User: The target is a bacterial CENP-V/GFA domain-containing protein: MLKGSCACGQVRYEIKGQLSGPITYCHCWRCRKHSGSSFRTTAGLDAAALTFVAGEDLLRSWQSSPGVQRFFAGCCGSPIDKRDETDPDRLGFRLGTLDSDPSMKAGMHYHVGSKAPWVEITDGLPQEPDGIPFGQRD

The starting nanobody, numbered sequentially, is: EVQLQASGGGLVQPGGSLRLSCAASGISLRRVVMSWYRQAPGKQREVVATIVRSGSTGYQDSVEGRFTISRDMAKNTVYLQMNSLKPEDTAVYFCNAFPPTSVFRSYWGQGTQVTVSS

In silico complex, binder last:
């Protein structure tokens, strides 16, 4: 059982079991801008594994592309998950709000073609070289 | 149904070699990033080797020069050749297939135990 909360504590959730995919550092422009960080830490998760125990009614979303919604705590802005209507049983889960250790390290960098120029990757993790150049949007 | 079958683990002495295999069915290796991960008791699961869709490879510093990831497209199988094995390489090894989806759907094989003991 993993637990997490938004920055102000009003949105709280529990995850039954484990994250269902590798933990990744995503460098795409949407992940950078929506997180307010150089990259986003994310993993796949079964939608049925996530249960909100408080503040679910405070969630808001942004449609970042057709059929794709990025959910965040409306009270403080903390990103929670990404949902795709074509794969409703899965979530793109955002790890930054976890209060529990998932017992798994990040496994790769994703969309490194979009990496911010102030970041130097030195961790030796594998890099997927795709992505549009920094400063561009698609 | 996507399935990954990992095999080839075992007990070896320090300095020995093993070759792990991960046979994929239901998905083409051309469409996925393939990785080998390992997890020792009480430690976090970590990536040790990755081959991206173009065929380029990457390795954790501690295994670079000793481990080689490769794939056989005709057999739809990825391999990890492990040479110069050390006791610190002892772990359960897992393969992972990661297709580029919007919700980070990926697939894990069952683990195969590698034990390196003097």
């Amino acid at each position: 059982m993993l637990k997490g909360s938004c920055a102000c504590g009003q949105v709280r959730y529990e995850i039954k079991g484990q994250l269902s995919g590798p933990i990744t550092y995503c460098h795409c422009w949407r992940c950078r801008k929506h997180s307010g960080s150089s990259f986003r830490t994310t993993a796949g998760l079964d939608a049925a594994a996530l249960t909100f125990v408080a503040g679910e009614d405070l969630l808001r979303s942004w449609q970042s592309s057709p059929g794709v919604q990025r959910f965040f705590a409306g009270c403080c802005g903390s990103p929670i998950d990404k949902r795709d209507e074509t794969d409703p049983d899965r979530l793109g889960f955002r790890l930054g709000t976890l209060d529990s250790d998932p017992s798994m390290k990040a496994g790769m960098h994703y969309h490194v073609g979009s990496k911010a120029p102030w970041v130097e990757i030195t961790d030796g993790l594998p890099q997927e070289p795709d992505g549009i150049p920094f400063g561009q949007r698609d | 149904e996507v399935q990954l079958q990992a095999s080839g683990g075992g007990l070896v002495q320090p300095g020995g070699s093993l070759r792990l295999s991960c046979a994929a069915s239901g998905i083409s290796l051309r469409r996925v990033v393939m990785s080998w991960y390992r997890q020792a008791p009480g430690k976090q699961r970590e990536v040790v080797a990755t081959i991206v869709r173009s065929g380029s490879t990457g390795y954790q510093d501690s295994v670079e020069g000793r481990f080689t990831i490769s794939r056989d497209m005709a057999k739809n199988t990825v391999y990890l050749q492990m040479n110069s094995l050390k006791p610190e390489d002892t772990a359960v090894y897992f393969c992972n297939a990661f297709p580029p989806t919007s919700v980070f759907r990926s697939y894990w094989g069952q683990g195969t135990q590698v034990t390196v003991s003097s």

Model: Every structure and outcome here is computed; none comes from an experiment.

User: The first trial is S106D in CDR3, where the serine rests against the target's Pro22. What happens?

Model: Predicted affinity rises, making this the parent. Asp106 lies against the target's Ser20 and Gly21, hydrogen-bonds to the Gly21 backbone and forms a salt bridge with Arg90. That charge pairing probably helps, though contacts elsewhere also shift.

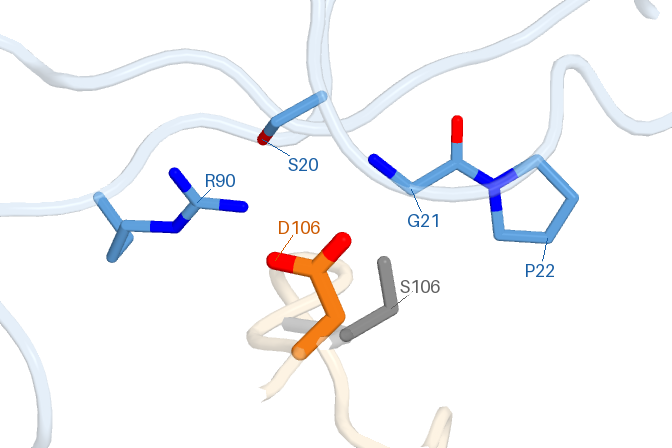
S106D beside target Ser20, Gly21, Pro22 and Arg90, with the old side chain gray, the new orange and the target blue. In every panel, a dashed line is a polar contact in that particular model; a bond that most other predictions lack is treated as absent in the text.

User: What about F98M/R105K in CDR3? Phe98 touches target Pro22 and Met108, while Arg105 pairs with target Asp87 and lies against the like-charged Arg90.

Model: Predicted affinity holds level, so the parent stays. Met98 keeps Pro22 and Lys105 keeps the salt bridge, perhaps preserving what matters most.

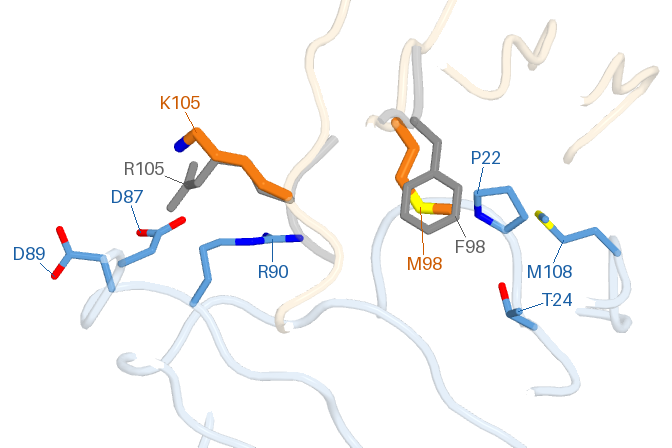
F98M/R105K with target Pro22, Asp87, Arg90 and Met108.

User: Next is V103E. This CDR3 valine nestles among the target's Arg83, Asp84, Asp87, Arg90 and Leu91.

Model: Predicted affinity falls. Glu103 sits elsewhere, forming salt bridges with target Arg40 and Lys82, and binder Ser102 loses its backbone bond to Lys82. The acidic Asp84 and Asp87 may repel the glutamate, rearranging the loop.

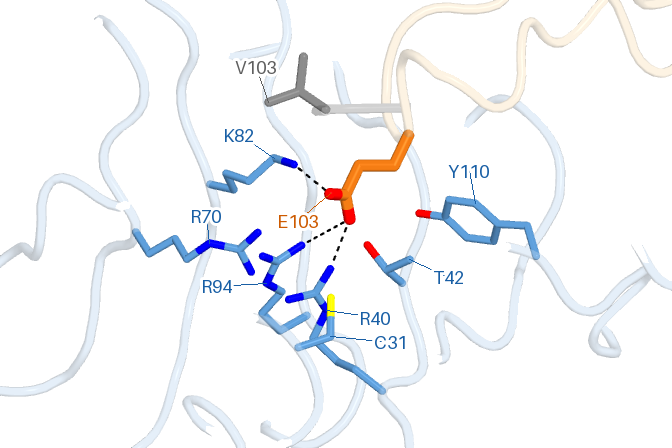
V103E near target Arg40, Lys82 and Tyr110, with the old binder overlaid on the new pose.

User: And V33R, at a CDR1 valine that contacts target Met108?

Model: Predicted affinity falls sharply, and no reliable binding arrangement emerges. There are no new contacts to interpret, but a long, charged side chain plausibly cannot fit against that methionine.

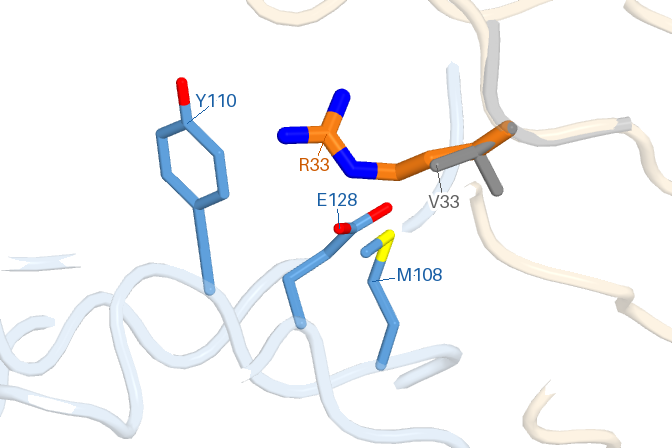
V33R with target Met108, Tyr110 and Glu128.

User: How does F98L/P100L fare? Phe98 meets target Pro22 and Met108, and Pro100, also in CDR3, meets Tyr110.

Model: This pair becomes the parent, as predicted affinity rises. Leu98 retains Pro22, while Leu100 reaches target Met108, Tyr110 and Glu128 and makes a backbone hydrogen bond to Tyr110. Removing proline frees a backbone NH and loosens the loop, which may help, but neither replacement can be credited alone.

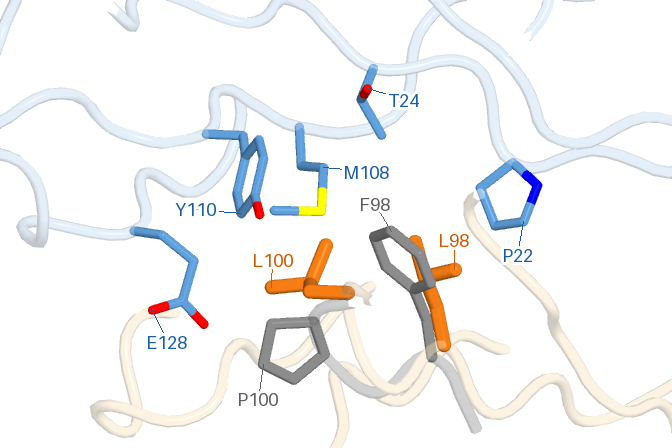
F98L/P100L with target Pro22, Met108, Tyr110 and Glu128.

User: In CDR2, Ser56 only grazes target Pro126 and Gln127. What does S56N do?

Model: It leaves predicted affinity about where it was. Asn56 settles against Pro126 and hydrogen-bonds to the Gln127 backbone, but a bond at the rim may merely replace one to water.

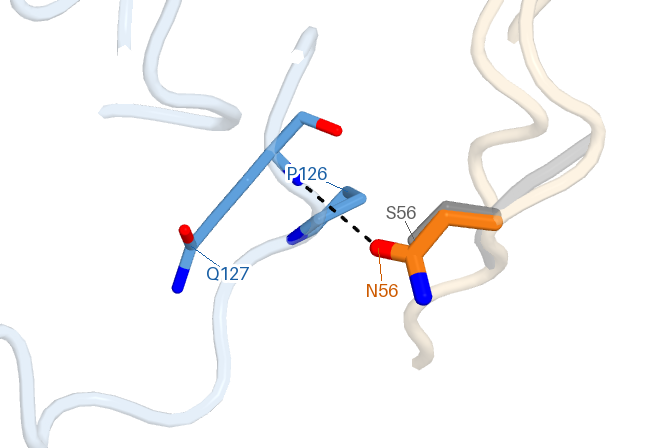
S56N beside target Pro126 and Gln127.

User: Then R105W, replacing the arginine that pairs with target Asp87 and leans on Arg90?

Model: There is a large fall in predicted affinity. Trp105 still touches Arg90, but the salt bridge is gone, and binder Ser102 and Val103 lose contacts too. The positive charge, which lysine preserved, probably anchors this stretch of CDR3.

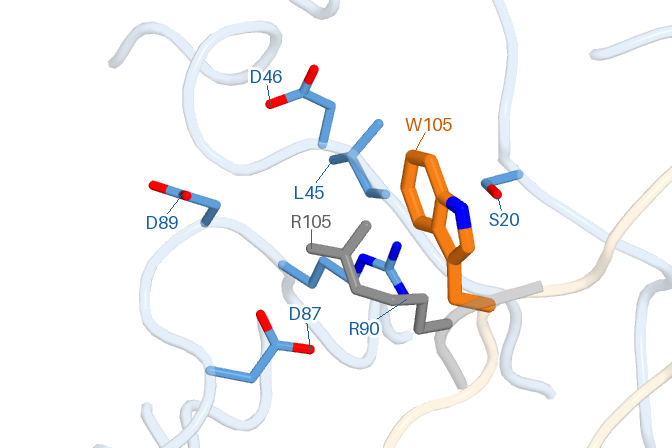
R105W near target Asp87, Asp89 and Arg90.

User: What of R53N? This CDR2 arginine lies along target Glu128, bonds to it through the backbone, and forms salt bridges with Glu128 and Asp130.

Model: Predicted affinity falls steeply. Asn53 hardly reaches Glu128, and over in CDR3, Ser102 loses its bonds to target Lys82 and Asp84. A short, neutral side chain seems a poor match for this acidic loop.

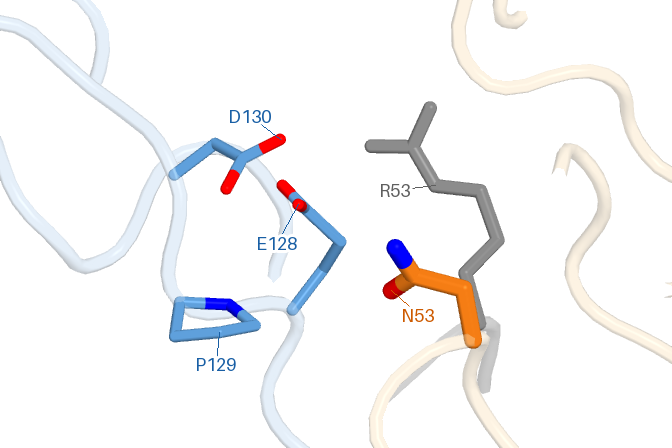
R53N with target Glu128, Pro129 and Asp130.

User: How about L98D, where the leucine sits on target Pro22?

Model: Here predicted affinity falls a long way. Asp98 only skims the target's Gly21 and Pro22. The likely cost is lost hydrophobic contact, plus a charge drawn from water without a partner.

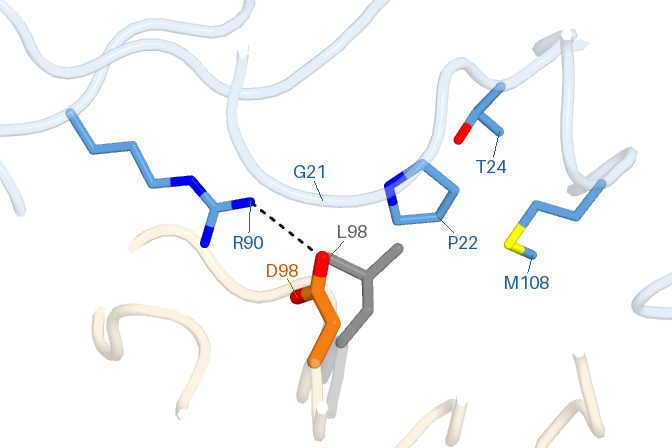
L98D near target Gly21, Pro22 and Met108.

User: Gly58 in CDR2 makes scant contact with target Gly124 and Pro126. What follows from G58I?

Model: A fall in predicted affinity. Ile58 presses against the target's Gly124, Leu125 and Pro126, so the contacts alone do not explain it. Crowding or backbone strain is possible.

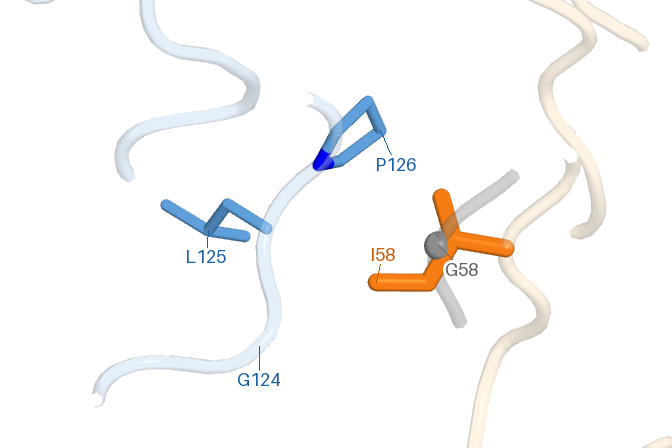
G58I beside target Gly124, Leu125 and Pro126.

User: And L98W, again at the leucine on target Pro22?

Model: Predicted affinity is essentially unchanged. Trp98 covers Pro22 and extends to target Thr24, Met108 and Tyr110. The site apparently accepts hydrophobic side chains of various sizes without rewarding extra bulk.

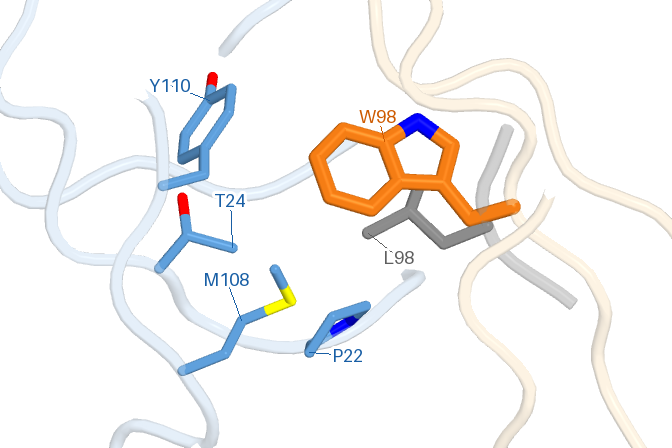
L98W with target Pro22, Thr24, Met108 and Tyr110.

User: Next comes V52G, at a CDR2 valine resting on target Pro126 and Glu128.

Model: Predicted affinity falls. Gly52 loses Pro126 and scarcely meets Glu128. Removing the side chain probably leaves a gap and makes CDR2 floppier.

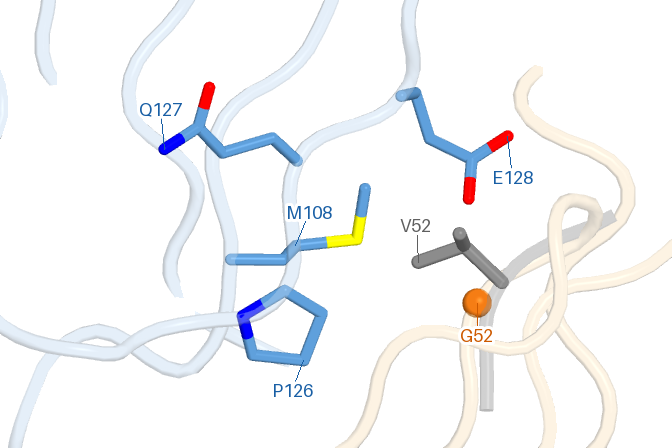
V52G with target Met108, Pro126 and Glu128.

User: What about N96L/R105D in CDR3? Asn96 touches target Pro22, and Arg105 has its contacts with Asp87 and Arg90.

Model: The pair brings a large fall in predicted affinity. The binder shifts position; Leu96 still touches Pro22, but Asp105 faces the like-charged Asp87. Repulsion would fit the tryptophan result in pointing to a need for positive charge, though the replacements are not separated here.

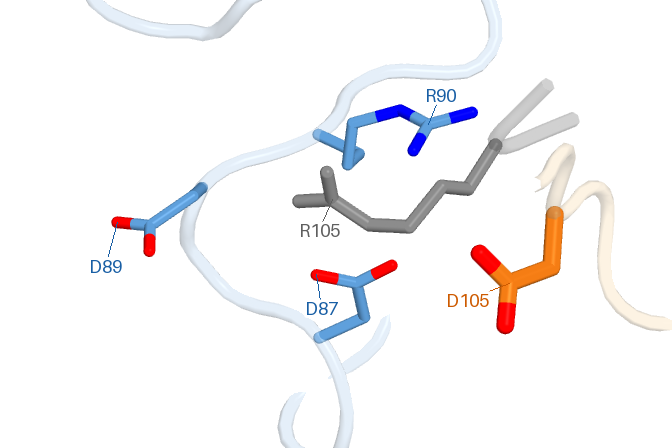
The R105D replacement near target Asp87, Asp89 and Arg90.

User: What does R53A do, at the arginine paired with target Glu128 and Asp130?

Model: Predicted affinity falls, though less than with asparagine. Ala53 keeps the backbone bond to Glu128 but loses the side-chain contacts. That surviving bond may explain the milder loss.

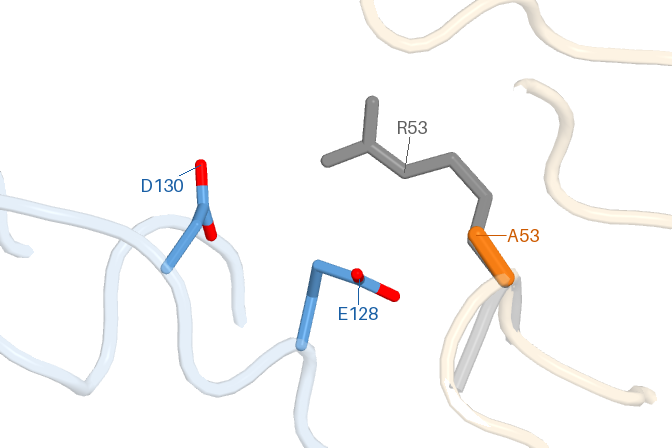
R53A beside target Glu128 and Asp130.

User: Now S102R. The serine hydrogen-bonds to target Asp84 and, through its backbone, to Lys82.

Model: No clear change in predicted affinity results. Arg102 keeps the Lys82 bond, forms a salt bridge with Asp84, touches target Val68 and bonds to the Pro66 backbone. However, binder Val103 loses target Arg83, Arg90 and Leu91, possibly cancelling those gains.

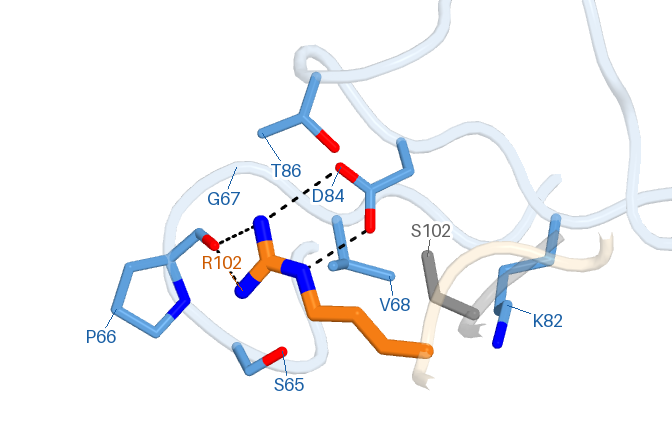
S102R with target Pro66, Val68, Lys82 and Asp84.

User: And V103S/F104G? Val103 sits among target residues including Asp84, Asp87 and Leu91. Phe104 contacts target Thr42 and Tyr110, with a backbone bond to Arg90.

Model: Predicted affinity stays about level, and the parent stands. Ser103 hydrogen-bonds to Asp87, while Gly104 only brushes target Gly44 and Arg90. Either both replacements matter little or they offset each other.

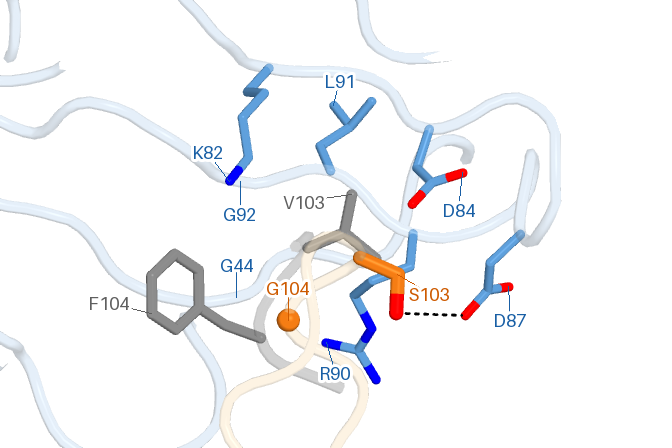
V103S/F104G near target Gly44, Asp87 and Arg90.

User: How does R53K affect things, given the arginine's hold on target Glu128 and Asp130?

Model: Predicted affinity hardly moves. Lys53 keeps the backbone bond and lies along Glu128, although no salt bridge appears. Since alanine and asparagine both lose ground, a long, positive side chain seems to matter more than a particular bridge.

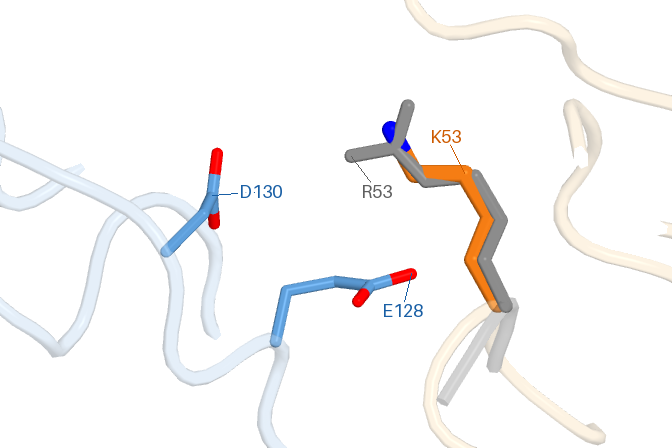
R53K beside target Glu128 and Asp130.

User: What about V103S alone, replacing the valine among target Arg83, Asp84, Asp87, Arg90 and Leu91?

Model: Predicted affinity rises, and this becomes the parent. Ser103 touches less of the target but hydrogen-bonds to Asp87. Elsewhere, binder Ser54 and Trp108 gain bonds to target Glu128 and Ser20, respectively, while binder Ser102 loses its bond to Lys82. A small hydroxyl probably suits this charged patch better than valine or glutamate. Adding F104G erased the gain, suggesting that the phenylalanine contributes.

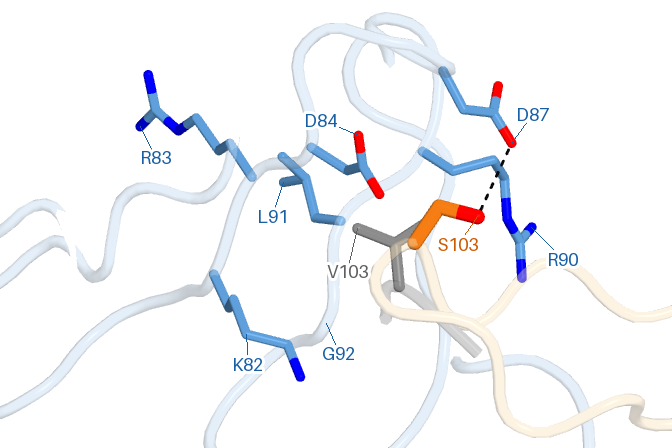
V103S with target Asp84, Asp87, Arg90 and Leu91.

User: Which design is best overall?

Model: The one carrying F98L/P100L/V103S/S106D, whose predicted affinity is far above the start's, with a confidently modelled interface: EVQLQASGGGLVQPGGSLRLSCAASGISLRRVVMSWYRQAPGKQREVVATIVRSGSTGYQDSVEGRFTISRDMAKNTVYLQMNSLKPEDTAVYFCNALPLTSSFRDYWGQGTQVTVSS

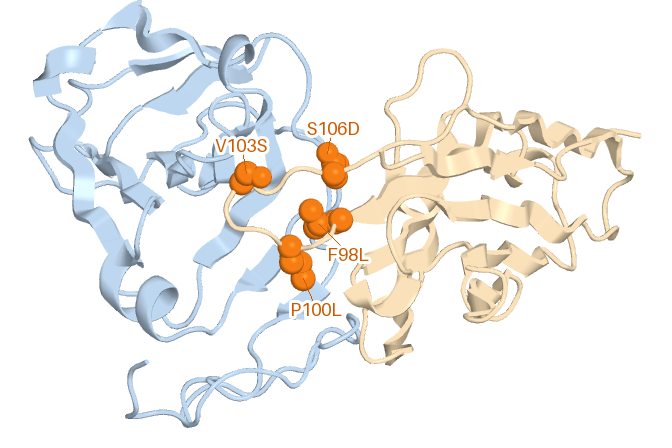
The final complex, target pale blue and binder pale orange, with side chains differing from the start as orange spheres.

User: What does this target want from a binder?

Model: The predictions favor a CDR3 that complements the target's charges: a positive residue at binder position 105 for Asp87, aspartate at 106 for Arg90, and a small hydrogen-bonding serine at 103. They also favor hydrophobic contact, with binder position 98 on target Pro22, Leu100 (tested only alongside Leu98) on Tyr110, and Phe104 against the strands bearing Thr42 and Tyr110.

In CDR2, they favor valine at 52 against target Pro126 and a long, positive side chain at 53 beside Glu128.

They argue against acids at binder positions 98, 103 and probably 105, against tryptophan at 105, arginine at 33 and isoleucine at 58, and against short side chains at 53 or glycine at 52. Extra contacts alone, as with larger residues at 56, 98 and 102, bring no predicted gain.